The target is a bacterial orotate phosphoribosyltransferase, an enzyme of pyrimidine biosynthesis. Its site consists mostly of loops, with a few helical residues, and the binder is a 118-residue nanobody.

Target sequence: METREKQLLDLLFERSYEERDVILTSGKRSKYYIDGKQTTLHPKGATLVGELFYERIRASGVRVDAVGGPTLGADPIVTAITIASYLRRDPIPGFIIRKEPKKHGTMQWIEGVKSLFPGASVVLVEDVMTTGGSLLKAVRVVRELGYRVSLAGVLVDRLEGGREALEAESVPFFSLFTIEDLKNRGMDA

Starting nanobody: QVQLQESGGGLVQAGGSLRLSCAASAAISSFDVVGWYRQAPGKERAAAAAADKDGETWAADSVKGRFTISRDNAKNTVYLQMNSLKPEDTAVYYCAAANRREFDDIYWGQGTQVTVSS

Predicted complex (target, then binder):
Amino acid sequence: METREKQLLDLLFERSYEERDVILTSGKRSKYYIDGKQTTLHPKGATLVGELFYERIRASGVRVDAVGGPTLGADPIVTAITIASYLRRDPIPGFIIRKEPKKHGTMQWIEGVKSLFPGASVVLVEDVMTTGGSLLKAVRVVRELGYRVSLAGVLVDRLEGGREALEAESVPFFSLFTIEDLKNRGMDA
Amino acid sequence: QVQLQESGGGLVQAGGSLRLSCAASAAISSFDVVGWYRQAPGKERAAAAAADKDGETWAADSVKGRFTISRDNAKNTVYLQMNSLKPEDTAVYYCAAANRREFDDIYWGQGTQVTVSS
């Protein structure tokens, strides 16, 4: 009997996580590579991501009018959450934050503008977070457009200062997994 | 089909006040949220203030304490009282309304110009 969290961690380890070896004489590894899209675009991965993000968002108790995130890594996560919420009869609409603004239009940074309204409280998501720069930019864009960010969440936190950076901007934060979860999974295999 | 029509815009000196009105063709009590967006020259449209069905209100940090939204369900009208106006408040102001129960579209007015001179 495996939990959904365990199944998703296994899938992340198998499809998204890679230890890129330069093995020095000391035995040290040079880096860890994570491509979250190999899991978030997988049928099982998308299902588990949608369900687990939805549950963490609702368990937090924050007001959630919409969920969004910076393209491209967030896009499948946002959609998976919208689907999970609809199947639970507790709908959360989604939006996408562009990397660059459109040249024309009323909401130049946002795809899915019909998901938002004045004063909306949103949750922002991302697949893999390093320093938090991408997600912080998304927070600034959303706030400048007049929306509130009630929570941020990521599939994998690499533990490179992103949580601290988001919390310093008064954005509560969660991750489903960290880089240590993936490293430990590899040691226990 | 819902129609929103703004009025009350115009030219005002810094420090002055204006009251914007938004008349709706459908009962505003039927919307989960009503609000105001604004679009300053060279900027994208941003939310300024909102009111929900229960009378709770919200205002963007840039206008908090200066702008007050209200709704009059009997007159089918949304108001934005703008006090202590600054030149940076110069924008086209748009009334907006949404009902989220059926994933309905957000409805927009045509906009009214507010110009604040120094």
């Amino acid at each position: 009997m495996e939990t959904r969290e365990k199944q998703l961690l296994d899938l992340l380890f198998e499809r998204s996580y890679e230890e890129r070896d330069v093995i020095l004489t000391s035995g040290k590894r040079s880096k860890y590579y994570i491509d979250g899209k190999q899991t978030t675009l997988h049928p099982k991965g998308a299902t588990l991501v949608g369900e687990l993000f939805y549950e963490r968002i609702r368990a937090s108790g924050v007001r959630v009018d919409a969920v969004g995130g910076p393209t491209l890594g967030a896009d499948p996560i946002v959609t998976a959450i919208t689907i999970a919420s609809y199947l639970r009869r507790d709908p959360i609409p989604g939006f996408i934050i562009r990397k660059e603004p459109k040249k024309h239009g009323t909401m130049q940074w946002i795809e899915g503008v019909k998901s938002l309204f004045p004063g909306a409280s949103v949750v922002l998501v991302e697949d893999v977070m390093t320093t938090g720069g991408s997600l912080l930019k998304a927070v600034r864009v959303v706030r400048e457009l007049g929306y509130r960010v009630s929570l941020a969440g990521v599939l994998v936190d690499r533990l490179e200062g992103g949580r601290e950076a988001l919390e310093a901007e008064s954005v509560p934060f969660f991750s489903l997994f960290t880089i240590e979860d993936l490293k430990n999974r590899g040691m226990d295999a | 089909q819902v129609q929103l029509q703004e009025s009350g815009g115009g030219l005002v000196q810094a420090g002055g006040s204006l009251r914007l009105s938004c008349a709706a063709s459908a009962a505003i009590s039927s919307f989960d949220v009503v609000g105001w967006y604004r679009q300053a020259p060279g900027k994208e449209r941003a939310a300024a203030a909102a009111a929900d069905k229960d009378g709770e209100t919200w205002a963007a940090d840039s206008v908090k304490g200066r702008f007050t939204i209200s709704r009059d369900n009997a007159k089918n009208t949304v108001y934005l009282q703008m006090n202590s106006l600054k030149p940076e408040d110069t924008a086209v102001y748009y009334c907006a309304a949404a009902n989220r129960r059926e994933f309905d579209d957000i409805y927009w007015g045509q906009g009214t110009q507010v110009t604040v001179s120094s």

Numbering runs sequentially along each chain, without an antibody numbering scheme. In the starting design, the nanobody's framework and CDR loops lie against the target's F117 and P118 and the nearby stretch from L145 to R148.

Nothing here is measured in a lab: the structures are computed, and each effect is judged from the modelled interface. Every round makes changes to the incumbent, the best nanobody so far, and is compared with it.

## Round 1: CDR3

What does R100Y/F103L/I106L do to the starting design?

Prediction: The changes are predicted to impair binding, so the start remains the incumbent. Binder R100 and I106 originally pack on the target's F117, and binder F103 on its P91. The variant has no reliable pose, leaving the cause unclear.

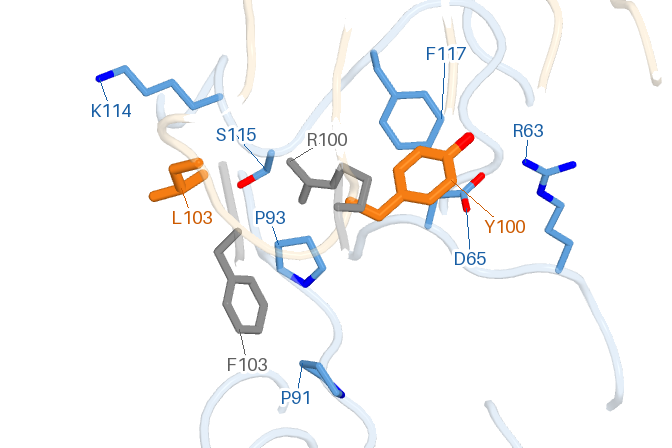
R100Y and F103L overlaid on the earlier pose near target P91 and F117, with old side chains gray, new ones orange and target residues blue. Only one of the repeated predictions is pictured each time, with dashes for its possible hydrogen bonds; the text follows the consensus of the predictions, so the two can differ.

## Round 2: Positions 100 and 103

How does R100H/F103Y fare?

Prediction: Predicted affinity falls, and both changes are dropped. Histidine shortens the side chain beside the target's F117 and is mostly uncharged, while tyrosine adds a hydroxyl near its P91. The model cannot place this variant with confidence, and either change could be responsible.

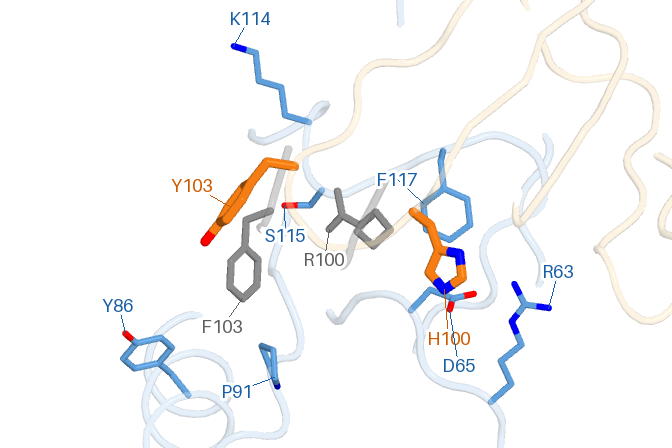
R100H and F103Y near target D65, Y86, P91 and F117.

## Round 3: CDR2 and CDR3

What follows from W58F/A98V/D104N?

Prediction: Predicted binding is improved, and this becomes the incumbent. In CDR2, F58 covers the target's G119, G146 and R148 as tryptophan did. In CDR3, V98 packs on target F117, which alanine only grazed, while position 104 has no lasting contact before or after. Binder Y37 also gains packing on F117. Fuller burial of that ring may help, though no change is tested alone.

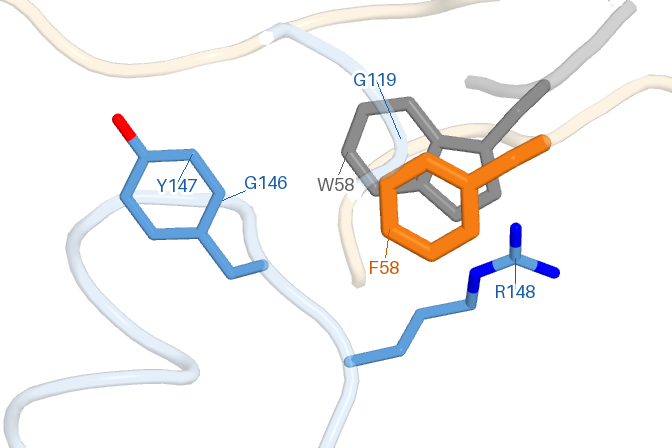
W58F beside target G119, G146, Y147 and R148.

## Round 4: Positions 58 and 105

What is the effect of F58W/D105E?

Prediction: The pair is expected to reduce affinity sharply and is discarded. Binder F58 rests on the target's G119, G146 and R148, while D105 has by now lost its starting salt bridge to target K114. No dependable pose emerges, and since tryptophan fitted at 58 originally, its bulk is an incomplete explanation.

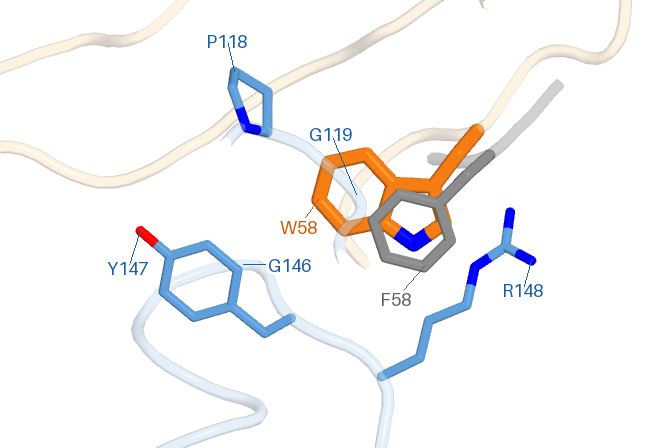
F58W near target G119, G146 and R148.

## Round 5: CDR2

How does binding respond to A50Y/E56D/F58T?

Prediction: Predicted affinity falls steeply, with no credible pose, and the incumbent stays. Binder A50 packs on the target's P118, and E56 forms a salt bridge with its R148. Tyrosine may crowd the proline, aspartate may fall short of the arginine, and threonine removes the ring lying over the target's glycines.

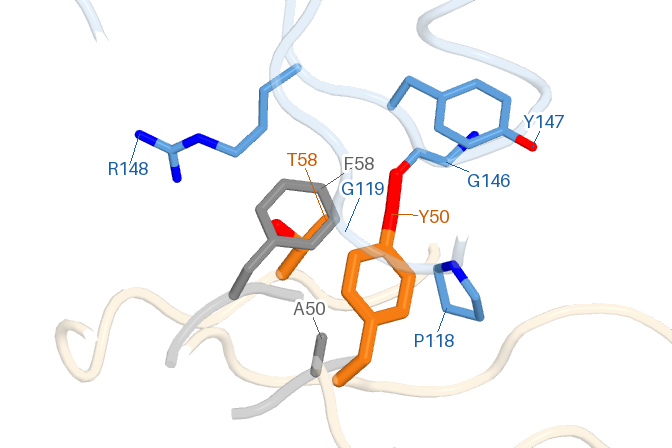
A50Y and F58T near target P118, G119, G146 and R148.

## Round 6: Positions 103 and 106

What happens with F103Y/I106Q?

Prediction: The pair is predicted to improve binding and is carried forward. Binder F103 no longer has a steady contact in the incumbent, whereas Y103 packs on the target's Y86 and P91. I106 only brushes target L116 and F117, but the amide of Q106 hydrogen-bonds to the backbone of K114 and L116. Binder N104 also gains a bond to the target's D65 backbone. Exposed backbone appears to suit polar partners here.

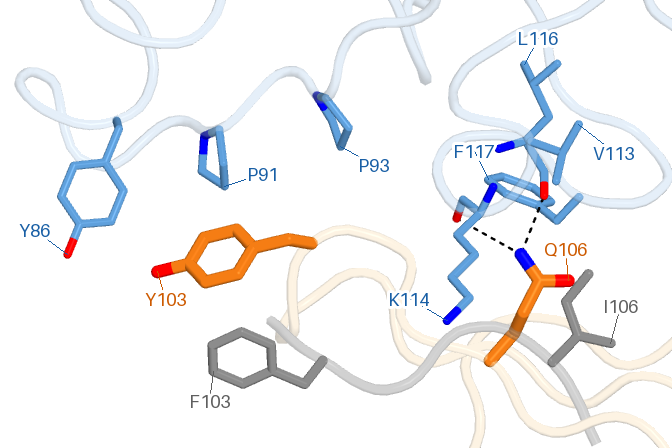
I106Q and F103Y with target Y86, P91, K114 and L116.

## Round 7: CDR1 and CDR3

Where does V33I/R100Y lead?

Prediction: Predicted binding is greatly reduced, and neither change is kept. Binder V33 packs on the target's F117, while R100 now forms a salt bridge with target D65, despite the like charge of nearby R63. Tyrosine cannot keep that bridge and isoleucine adds bulk, but without a trustworthy pose both explanations are tentative.

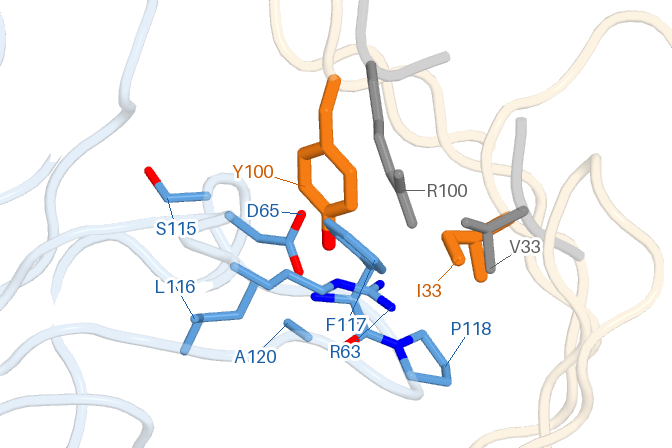
R100Y and V33I overlaid on the earlier pose near target R63, D65 and F117.

## Round 8: Positions 28 and 106

What does I28L/Q106W do?

Prediction: Predicted affinity drops markedly, so the incumbent holds. Position 28 in CDR1 makes no steady contact either way. W106 keeps a hydrogen bond to the target's K114 backbone and packs on L116, F117 and P118, but loses glutamine's bond to L116. Binder Y37 also loses its L116 bond, and Y103 leaves target Y86. The large ring seems to gain packing at the expense of its neighbours.

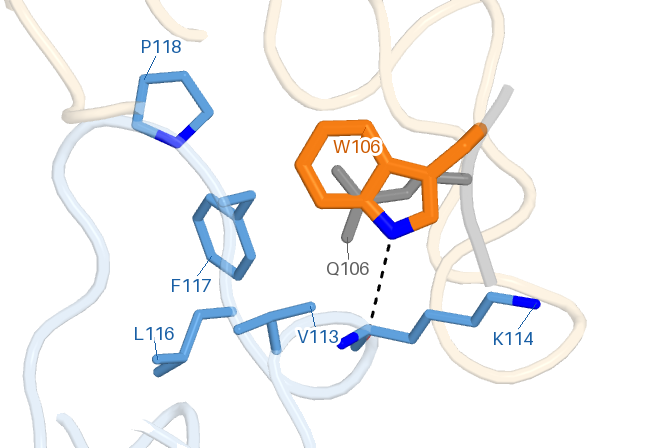
Q106W against target K114, L116, F117 and P118.

## Round 9: Positions 98 and 103

How does V98P/Y103F compare?

Prediction: These changes are predicted to impair binding severely and are set aside. P98 still packs on the target's F117, but F103 loses tyrosine's contacts with target Y86 and P91. Binder N104 lets go of target D65, S115 and F117. Proline's constrained backbone, the missing hydroxyl, or both may unsettle CDR3.

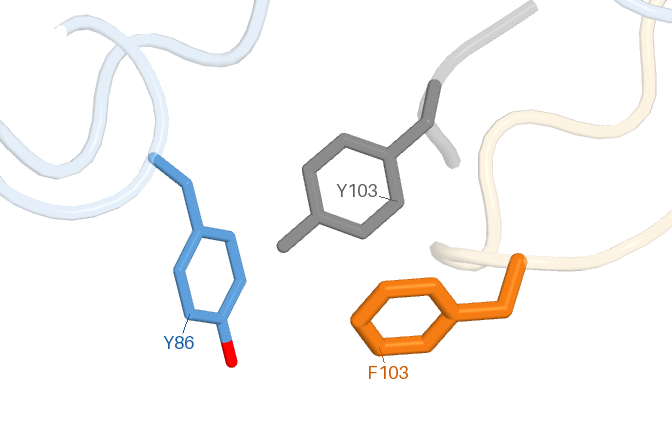
Y103F near target Y86, with the old binder overlaid on the new pose.

## Round 10: Across the CDRs

What comes of G35D/F58V/Y103L?

Prediction: A large fall in affinity is predicted, and the incumbent is retained. Aspartate puts a charge where binder G35 just reaches the target's nonpolar P118. The other changes remove the rings lying on target G119, G146 and R148 and on Y86 and P91. Any of these could matter, as the pose is unresolved.

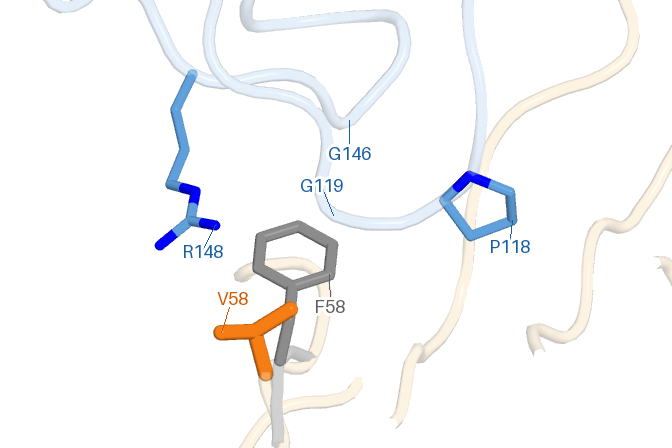
F58V overlaid on the earlier pose near target G119, G146 and R148.

## Round 11: Positions 28, 52 and 105

What is the result of I28L/D52W/D105K?

Prediction: The set is expected to enhance affinity and becomes the incumbent. Binder D52 has no steady contact, but W52 packs on the target's R63 and F117; an indole suits both an arginine's flat end and another aromatic ring. Binder Q106 also gains packing on F117. Positions 28 and 105 remain without steady contacts, so W52 is the likeliest contributor, although the accompanying shift in charge could matter too.

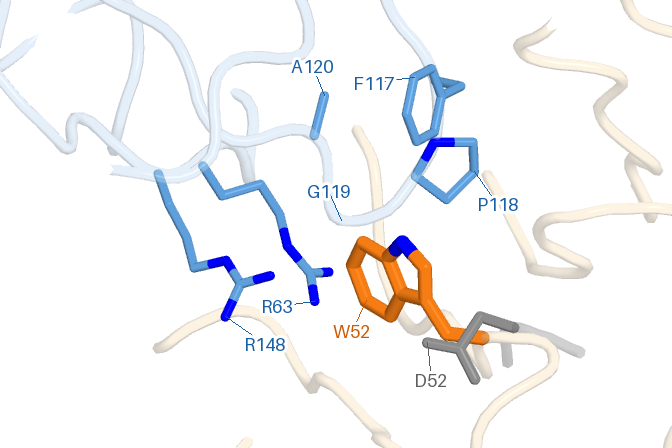
D52W beside target R63 and F117.

## Round 12: Positions 50 and 104

How does A50W/N104G affect binding?

Prediction: Predicted binding is much reduced, and the pair is dropped. W50 extends alanine's contact with the target's P118 to G119 and G146, while G104 gives up asparagine's hydrogen bonds to the target's D65 and S115 backbone. The pose shifts, and binder V33 and Y37 come off target F117. Tryptophan may wedge the nanobody away just as glycine loosens CDR3.

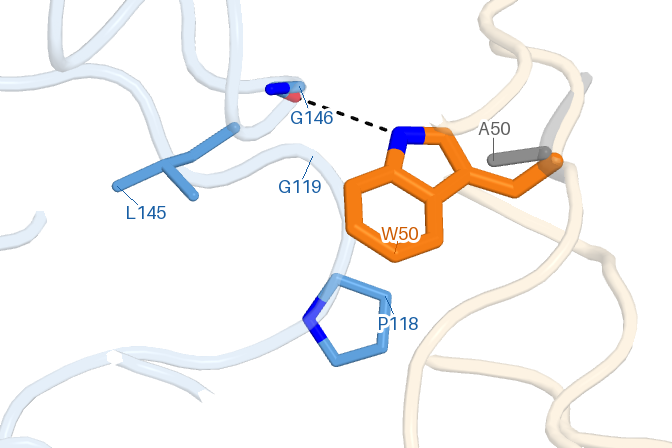
A50W near target P118, G119 and G146, with the old binder overlaid on the new pose.

## Round 13: Positions 35, 58 and 100

What happens with G35Q/F58I/R100K?

Prediction: Predicted affinity falls, leaving the incumbent in place. Q35 only skims the target's F117 and P118, and I58 trades phenylalanine's broad packing for a glancing contact with target G119. K100 keeps the salt bridge to target D65 and bonds to the V64 backbone, but loses arginine's packing on F117. The pose shifts, suggesting that preserving this charge pair cannot offset the lost packing.

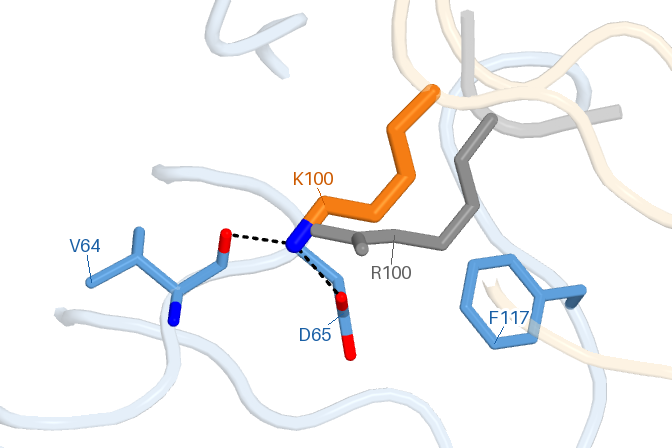
R100K with target V64, D65 and F117.

## Round 14: Positions 35, 98 and 103

How does G35Q/V98L/Y103H fare?

Prediction: The combination is predicted to impair binding strongly and is not kept. It enlarges binder G35 and V98, beside the target's P118 and F117, and shrinks the ring on target Y86 and P91. Crowding and lost packing are plausible, but there is no reliable pose to check.

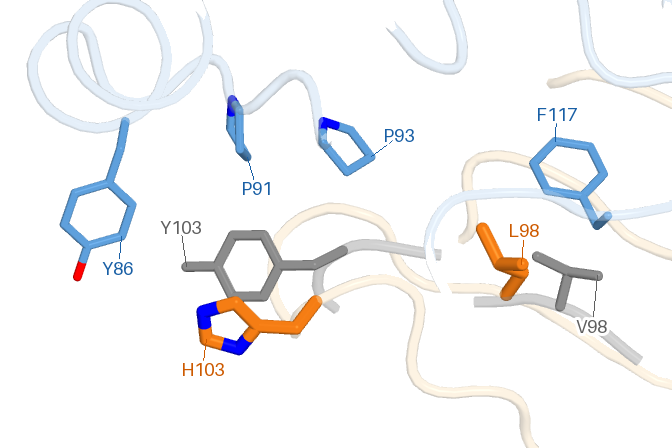
Y103H and V98L near target Y86, P91 and F117.

## Round 15: Positions 52, 56 and 100

What follows from W52D/E56D/R100W?

Prediction: Predicted affinity falls a long way, and the incumbent stands. The changes remove binder W52 from the target's R63 and F117, shorten E56, which now bridges target R63 and R148, and eliminate the charge paired with target D65. The model settles on no pose, so the losses cannot be weighed separately.

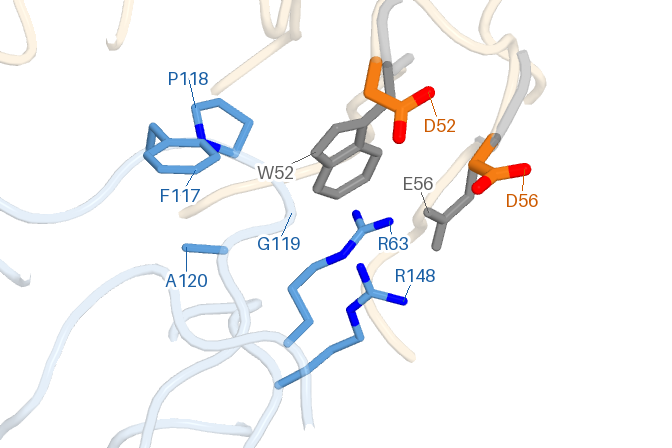
W52D and E56D overlaid on the earlier pose near target R63, F117 and R148.

## Round 16: CDR1 and CDR2

What does G35R/W52P/F58M do?

Prediction: The set is expected to reduce affinity greatly and is discarded. Arginine brings bulk and charge beside the target's P118, while CDR2 loses its rings against target R63 and F117 and against G119, G146 and R148. These are plausible costs, though the pose is again uncertain.

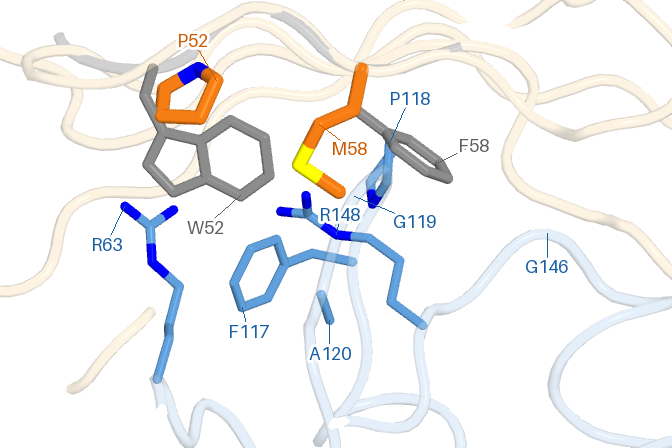
F58M and W52P overlaid on the earlier pose near target R63, F117, G119 and R148.

## The final design

The best design overall comes from round 11 and carries I28L/D52W/W58F/A98V/F103Y/D104N/D105K/I106Q. Its interface is modelled with confidence, and its predicted binding is greatly improved over the start.

Final nanobody: QVQLQESGGGLVQAGGSLRLSCAASAALSSFDVVGWYRQAPGKERAAAAAAWKDGETFAADSVKGRFTISRDNAKNTVYLQMNSLKPEDTAVYYCAAVNRREYNKQYWGQGTQVTVSS

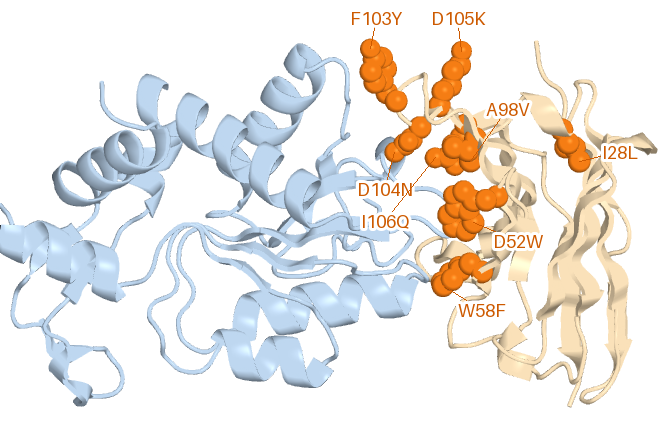
The final complex, with the target pale blue, the binder pale orange and side chains that differ from the start as orange spheres.

## What this target wants

The predictions favor surrounding the target's F117, here with binder V33, Y37, W52, V98, R100, N104 and Q106. Beside it, they favor small residues at binder 35 and 50, near target P118, and phenylalanine at 58 over target G119, G146 and R148. Tyrosine at 103 suits target Y86 and P91.

Around this packing, the favored polar partners are binder R100 for target D65, E56 for target R63 and R148, and the amides N104 and Q106 for exposed target backbone. Framework G42, E44 and A47 add hydrogen bonds to the target's backbone at M107, W109, I110 and L145, though no round changes them.

The predictions disfavor added bulk at binder 35 and 50, tryptophan at 106, loss of the rings at 52, 58 or 103, shortening E56, and replacing R100. Because every round combines changes, these preferences are inferred from patterns, and none is established for a single position.